# Nanobody contacts on glycine cleavage system protein H

A glutamate, bringing negative charge to a group of largely hydrophobic strands, distinguishes this site on glycine cleavage system protein H from Limosilactobacillus. The binder is a 116-residue nanobody. All structures and binding outcomes are computed predictions, not measurements, and experiments have yet to test them.

Target sequence: MRILAHPWWLKSCGQDTYELGLTTKACELLGQLSFVDLPNPGAELKVGMPFVSLEGARMVISLDSPVNGQVMSVNPALSGFVSPTINNHGYLLKVESKSCELH

Starting nanobody: EVQLVESGGGLVQAGGSLRLSCAASGSTFGINRMGWYRQAPGKQRVVVASIRDNGRTYYSNSVKGRFTISRDNAKNTVYLQMNSLKPEDTAVYYCWLIKRPFRLYWGQGTQVTVSS

Predicted complex (target, then binder):
């Protein structure tokens, strides 16, 4: 977990909505992803609570939410088996948060 | 709290077979996914296989067709049947599981050595 201390990037979409994705460093440490388990739309998010798990060539990891808020949607390209193109650093999910703060 | 106990490792000739087992004990309600990683001497840890609670499986390309992952939900146990073993399969094999919602647990590893 400490190796991935800052695994997230955020991109504002307006109206307190953000895309969340993995940084280049996080992708390199995980290796090619084989499976991504994302929360359901509507799920409540709290900073410091696990909310995703990732299986990669080099590791399986559980990541804590970087925000307080709610899941709005997940990237449909990531359901089930993960495309090799995840290395393009596409977003994993969209969230709503009024007090967004990355840790 | 979940504890994972691996067994079934050992020394085997190339072309042979082994079956690894990993039993989960403790607070085992809600196990979502289970799987195996391996680490060869001096190399990075790499994925071998995983299996979900709905039975879906994933295999790395290096083991497809030779290894089979399965689980016995009544025993909270994951198995890795390893056939047609090669010297490059020599590694410490680690089991892992995700308990709902996203709690990750690791075993301590079991050594598999494939002699030529």
């Amino acid at each position: 977990m400490r190796i991935l201390a800052h695994p997230w990037w955020l991109k504002s979409c307006g109206q307190d909505t953000y895309e969340l994705g993995l940084t280049t460093k996080a992708c390199e440490l995980l290796g090619q992803l084989s499976f991504v388990d994302l929360p359901n739309p509507g799920a409540e998010l709290k900073v410091g609570m696990p909310f995703v798990s990732l299986e990669g060539a080099r590791m399986v990891i559980s990541l804590d939410s970087p925000v307080n808020g709610q899941v709005m949607s997940v990237n449909p390209a990531l359901s089930g088996f993960v495309s090799p193109t995840i290395n393009n650093h596409g977003y994993l999910l969209k969230v709503e948060s009024k007090s967004c703060e990355l840790h | 709290e979940v504890q994972l106990v691996e067994s079934g490792g050992g020394l085997v000739q190339a072309g042979g077979s082994l079956r690894l087992s990993c039993a989960a004990s403790g607070s085992t309600f809600g196990i979502n996914r289970m799987g195996w990683y391996r680490q060869a001497p001096g190399k990075q840890r790499v994925v071998v296989a995983s299996i979900r609670d709905n039975g879906r499986t994933y295999y790395s390309n290096s083991v497809k067709g030779r290894f089979t992952i399965s689980r016995d939900n009544a025993k909270n146990t994951v198995y890795l049947q390893m056939n047609s073993l090669k010297p490059e399969d020599t590694a410490v094999y680690y089991c892992w599981l995700i308990k709902r919602p996203f709690r990750l647990y690791w075993g301590q590893g079991t050594q598999v050595t494939v002699s030529s």

Numbering is sequential along each chain and follows no antibody scheme. Each variant is compared with the reference, the best design up to that point.

## Around target E55 and V60

S50H, in the nanobody's CDR2, is strongly disfavored by the calculation. The original serine hydrogen-bonds to the site's glutamate, target E55, whereas the histidine variant yields no reliable bound structure. A ring may be too bulky here, although there are no new contacts to confirm this.

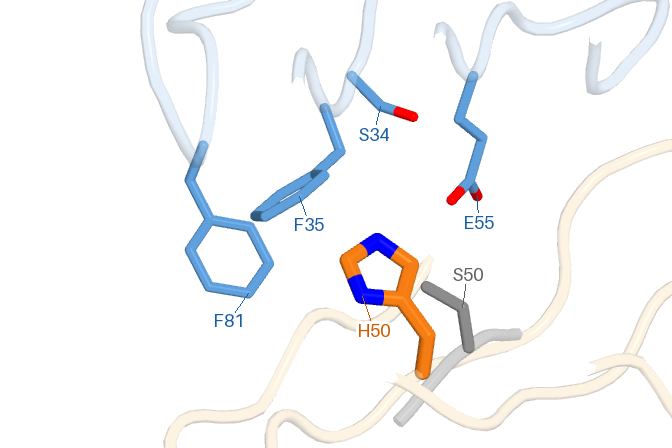
S50H is shown near target S34, F35, E55 and F81, with the old side chain gray, the new one orange and target residues blue. Each close-up shows one of several predicted models, with close polar atoms joined by dashes; the text counts only contacts that most of the models share.

L104M, in CDR3, is predicted to bind much more weakly. Leucine lies against target V60 and I61; with methionine, the complex cannot be modelled confidently. Both side chains are hydrophobic, so leucine's compact, branched shape may matter.

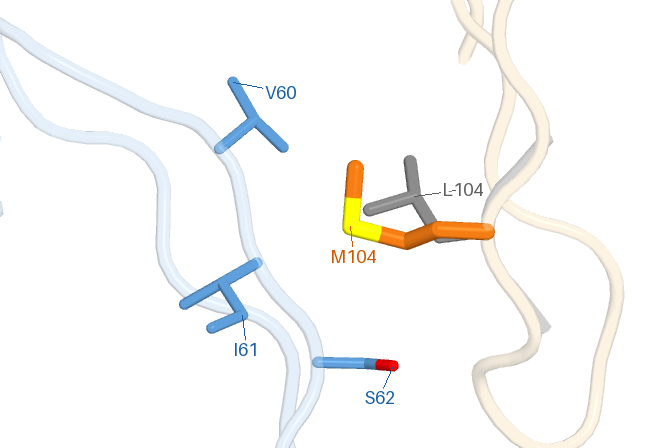
L104M is shown with target V60, I61 and S62.

## The F35 side and its neighbors

The calculation favors R52H, in CDR2. Arginine contacts target F35, and histidine keeps that contact while reaching target F81 and hydrogen-bonding to E55. A small aromatic ring with polar nitrogens plausibly suits this mix of phenylalanines and an acid. R52H becomes the reference.

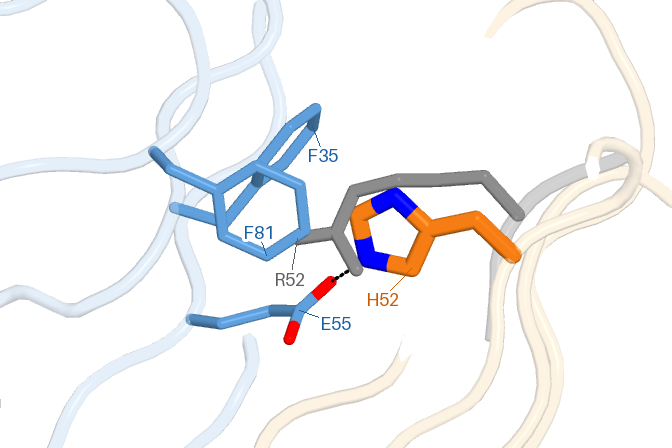
R52H is shown with target F35, E55 and F81.

R33L, in CDR1, is predicted to bind more weakly. Arginine rests against target F35, forms salt bridges with D37 and E55, and hydrogen-bonds to S53. Leucine offers only nonpolar contact with F35 and E55. Nanobody I98 gains contact with target S53 and V60, but this apparently cannot replace the charge pairing.

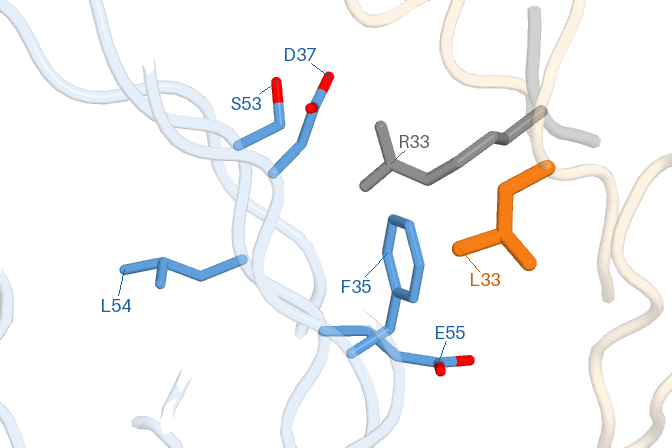
R33L is shown with target F35, D37, S53, L54 and E55.

Y58E, in CDR2, leaves predicted binding about the same, and the reference is retained. Tyrosine contacts target S34, while glutamate only grazes F81. Tolerance of such different chemistry suggests that this position contributes little.

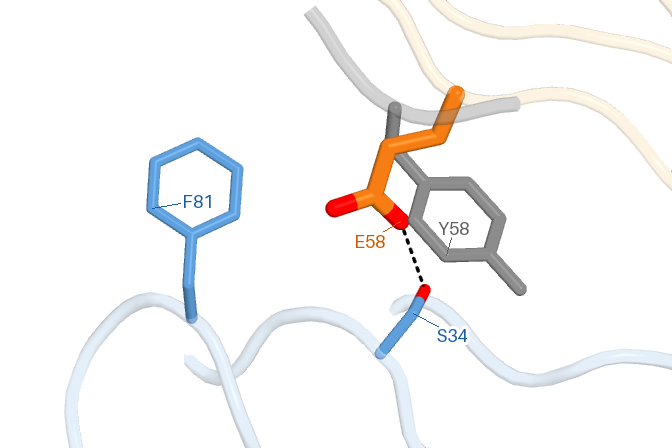
Y58E is shown with target S34 and F81.

## CDR3 and CDR2 at V60 and F81

With L104F, the nanobody is predicted to bind more weakly. Phenylalanine keeps leucine's contact with target V60 but loses I61, while nanobody I98 gains contact with S53 and V60. As with methionine, hydrophobicity alone seems insufficient at this position.

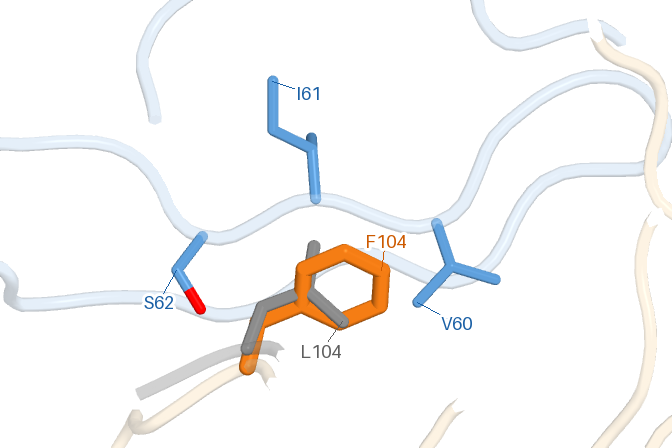
L104F is shown beside target V60, I61 and S62.

The calculation is essentially indifferent to R56A, in CDR2, so arginine stays. Both residues contact target F81, suggesting that the long, charged side chain adds little.

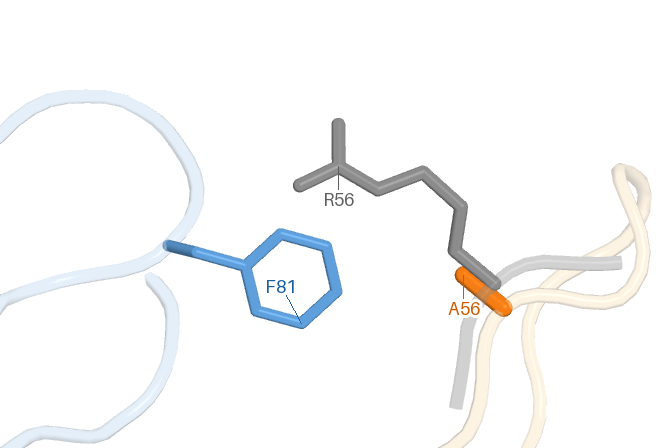
R56A is shown beside target F81.

## CDR3 across the target strands

I98F, in CDR3, is predicted to bind more tightly. Isoleucine only brushes target S53, whereas phenylalanine lies against S53, V60 and I61. The broad ring probably covers strand surface that the shorter side chain leaves unfilled. The reference now carries R52H/I98F.

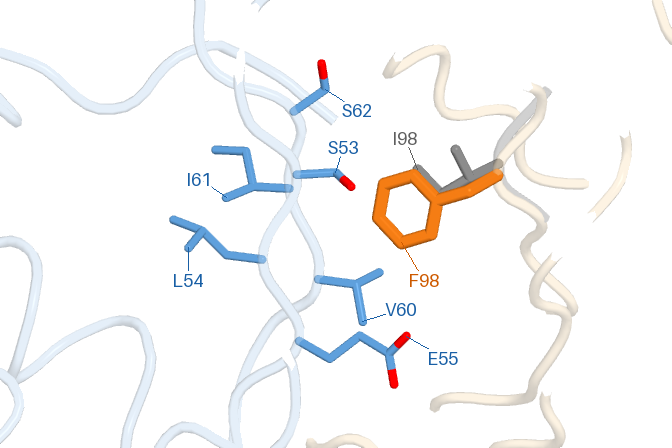
I98F is shown with target S53, L54, E55, V60, I61 and S62.

F98Q is disfavored by the calculation. Glutamine exchanges the ring's packing for hydrogen bonds to target D37 and S53. Nanobody L104 gains contact with S62, but R33 loses its salt bridge to D37 and H52 its hydrogen bond to E55. The new polar bonds appear to be a poor trade for covering V60 and I61.

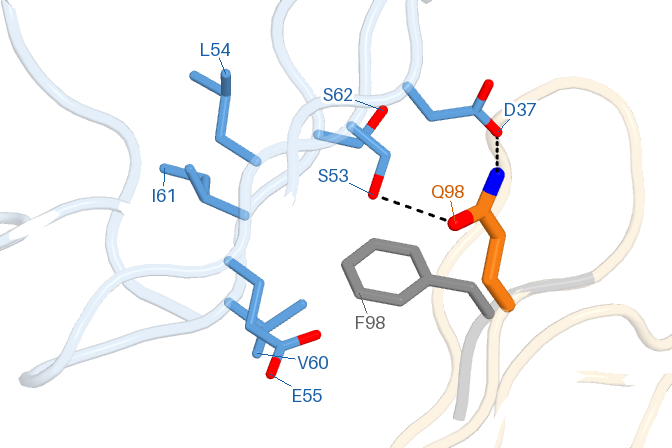
F98Q is shown with target D37, S53, V60 and I61 among the nearby residues.

For F98M, the prediction is weaker binding. Methionine retains target S53 but lets go of V60 and I61. A flexible hydrophobic chain apparently cannot span the surface as the flat ring does.

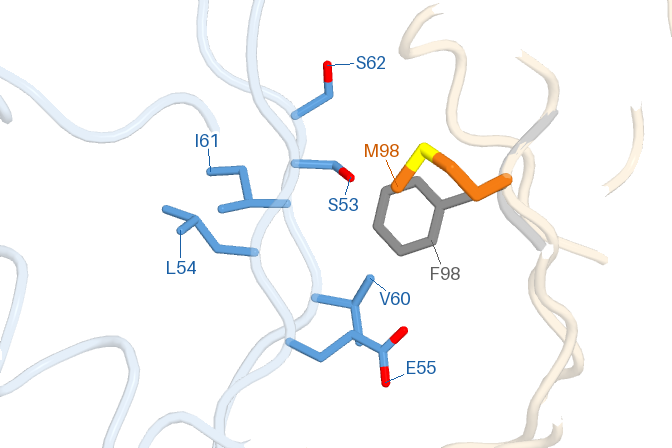
F98M is shown near target S53, V60 and I61.

The calculation disfavors F102L, also in CDR3. Phenylalanine contacts target D37, L38, P39, P50, F51 and V52, and its backbone hydrogen-bonds to S62. Leucine keeps P50 through V52 and adds S53, but loses D37 through P39 and the backbone bond.

Elsewhere, nanobody Y37 gains contacts with target G56, R58 and M59, while nanobody V47, L104 and W106 lose target M59, I61 and M1, respectively. These shifts suggest that the ring helps position the whole nanobody.

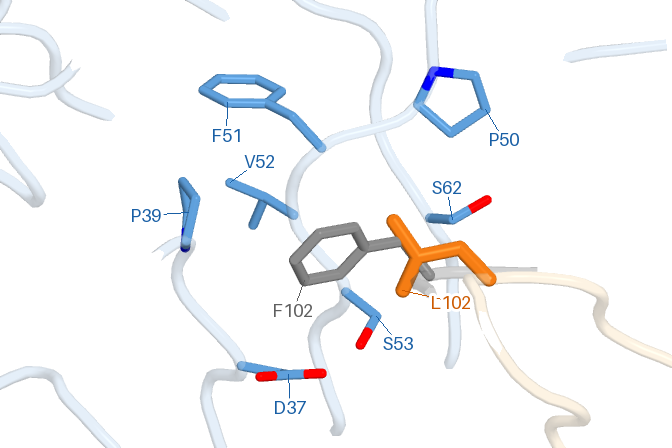
F102L is shown with target D37, P39, P50, F51, V52, S53 and S62.

F98V is predicted to bind more weakly. Valine makes only marginal contact with target S53 and V60, and no longer reaches I61. Like the original isoleucine, it is probably too short to cover the strands.

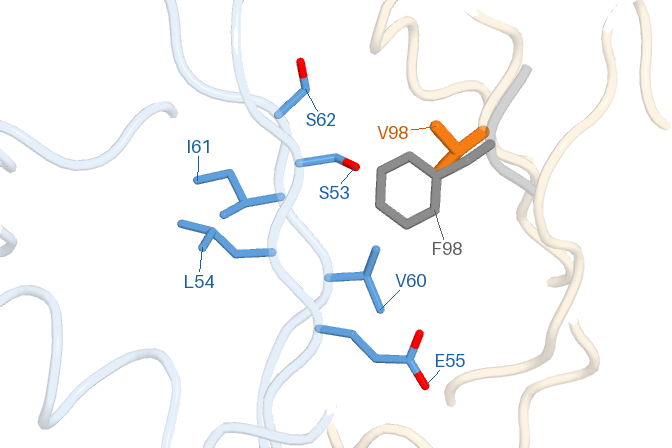
F98V is shown near target S53, V60 and I61.

## CDR1 at F35 and D37

R33T is strongly disfavored by the calculation. Threonine scarcely reaches target F35 and E55, and arginine's salt bridges and hydrogen bond disappear. Nanobody F98 also loses target I61. Leucine at least preserved packing here, which may explain why the smaller threonine fares worse.

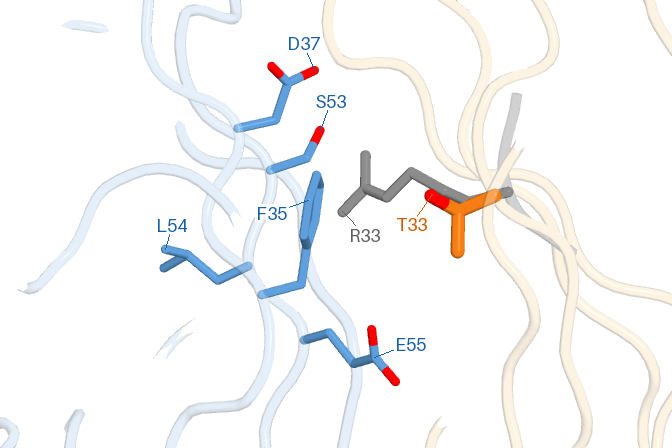
R33T is shown with target F35, D37, S53, L54 and E55.

With N32Q, in CDR1, the nanobody is predicted to bind more tightly. Asparagine sits at the limit of contact with target D37. Glutamine, longer by a methylene, hydrogen-bonds to D37 and lies against F35, while nanobody F98 gains F35, L54 and E55.

Nanobody R33 gives up its bonds to target D37 and S53, and H52 its bond to E55. The longer amide and broader packing apparently outweigh those losses. The reference becomes N32Q/R52H/I98F.

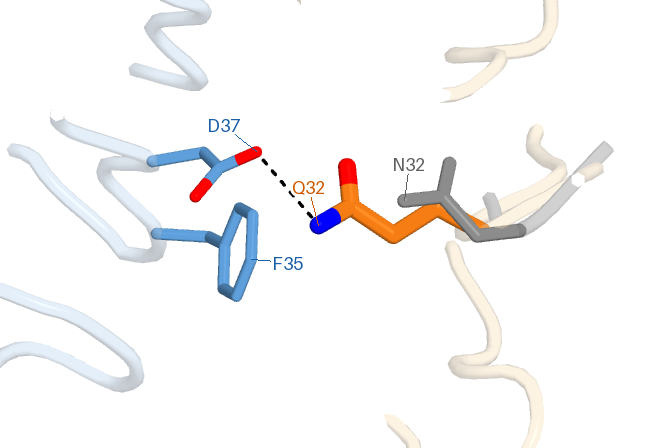
N32Q is shown with target F35 and D37.

## CDR3 at the prolines and V60

F102I is predicted to bind much more weakly. Isoleucine keeps target P50, F51 and V52 but, like leucine, loses D37 through P39 and the backbone bond to S62. Nanobody R33 gains contacts with target S53 and E55, and Y37 with G56. However, Q32 loses F35, and F98 loses F35 and L54. Aliphatic side chains seem unable to match the ring's reach.

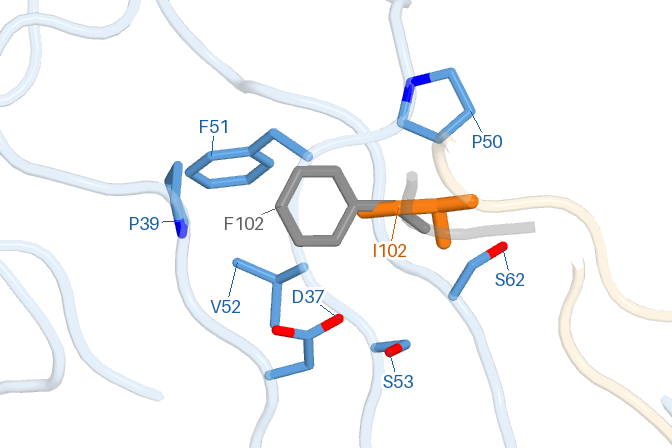
F102I is shown with target D37, P39, P50, F51, V52, S53 and S62.

The calculation strongly disfavors L104R. Leucine's packing against target V60 and I61 gives way to a complex with no dependable placement of the nanobody. A long, charged side chain is probably ill suited to this nonpolar patch.

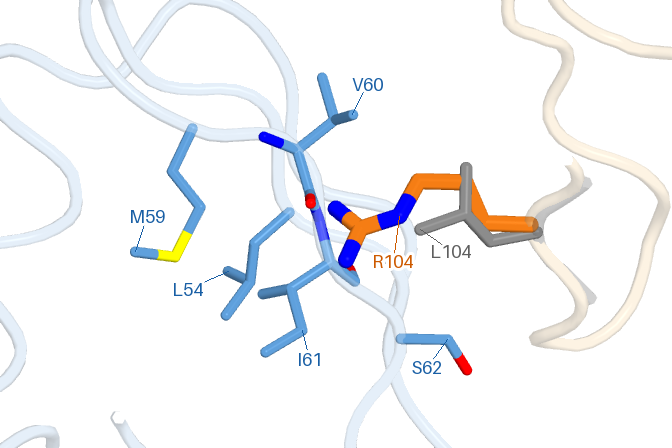
L104R is laid onto the reference pose near target L54, M59, V60, I61 and S62.

## CDR2 at S34 and F35

Y58A is predicted to bind about as well as the reference, which is retained. Tyrosine's contact with target S34 disappears, and alanine forms no consistent contact of its own. Together with Y58E, this suggests that the ring is dispensable.

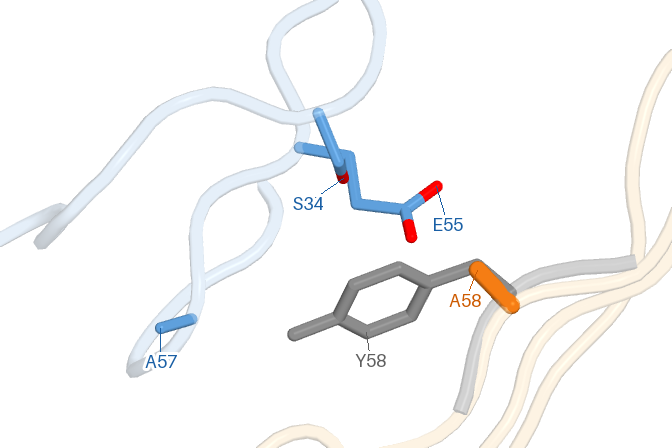
Y58A is shown near target S34, E55 and A57.

For H52Y, the prediction is much weaker binding. Both rings contact target F35 and F81, so the local contacts do not explain the difference. Elsewhere, nanobody Q32 loses target F35 and F98 loses F35 and L54, although R33 regains S53 and F98 regains I61. The larger ring may disturb neighboring packing.

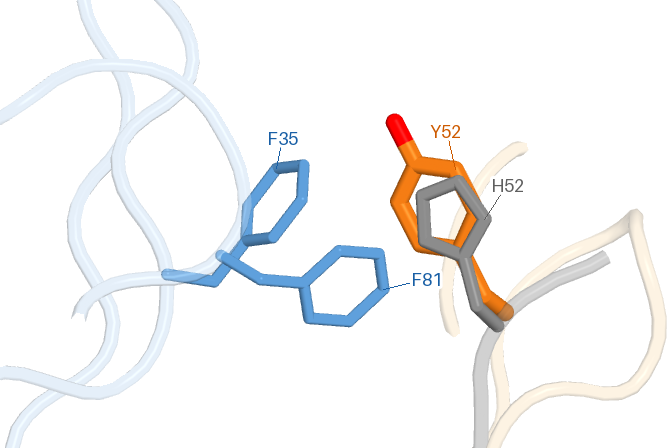
H52Y is shown with target F35 and F81.

## The complete interface

The best design is N32Q/R52H/I98F. It is predicted to bind much more tightly than the starting nanobody, and its interface is modelled with confidence.

Final nanobody: EVQLVESGGGLVQAGGSLRLSCAASGSTFGIQRMGWYRQAPGKQRVVVASIHDNGRTYYSNSVKGRFTISRDNAKNTVYLQMNSLKPEDTAVYYCWLFKRPFRLYWGQGTQVTVSS

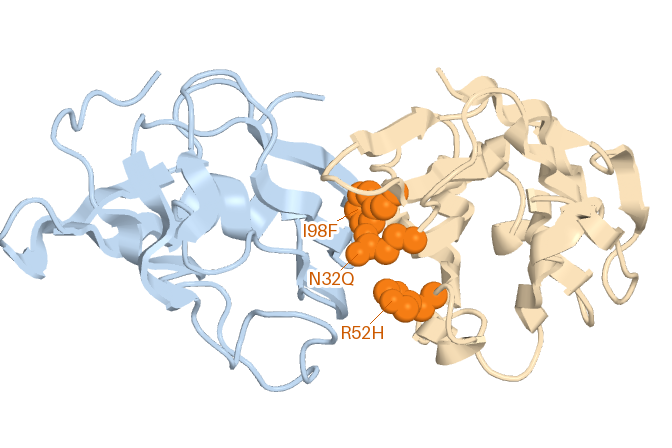
The final complex is shown with the target pale blue, the nanobody pale orange and the side chains changed by N32Q/R52H/I98F as orange spheres.

## What the target asks of a binder

The predictions favor aromatic coverage from CDR3. Nanobody F98 spans target F35, S53 through E55, and V60, while F102 covers D37 through P39 and P50 through V52. Leucine is preferred at nanobody position 104, against target V60 and I61. Nanobody W96 and W106 also contact V60, and framework V47 makes a backbone hydrogen bond with target A57, but these positions remain untested.

Around the target's acids, the calculation prefers a long amide at nanobody position 32 for D37, and arginine at 33 and a small hydroxyl at 50 for E55. Histidine suits position 52, beside target F35 and F81. Positions 56 and 58 tolerate the changes tried, without predicted gain.

The predictions argue against replacing the rings at 98 and 102 with aliphatic side chains, placing glutamine at 98, removing the charge at 33, or putting histidine at 50 or tyrosine at 52. At 104, even the other hydrophobic residues tried are disfavored, suggesting that this target selects for shape as well as chemistry.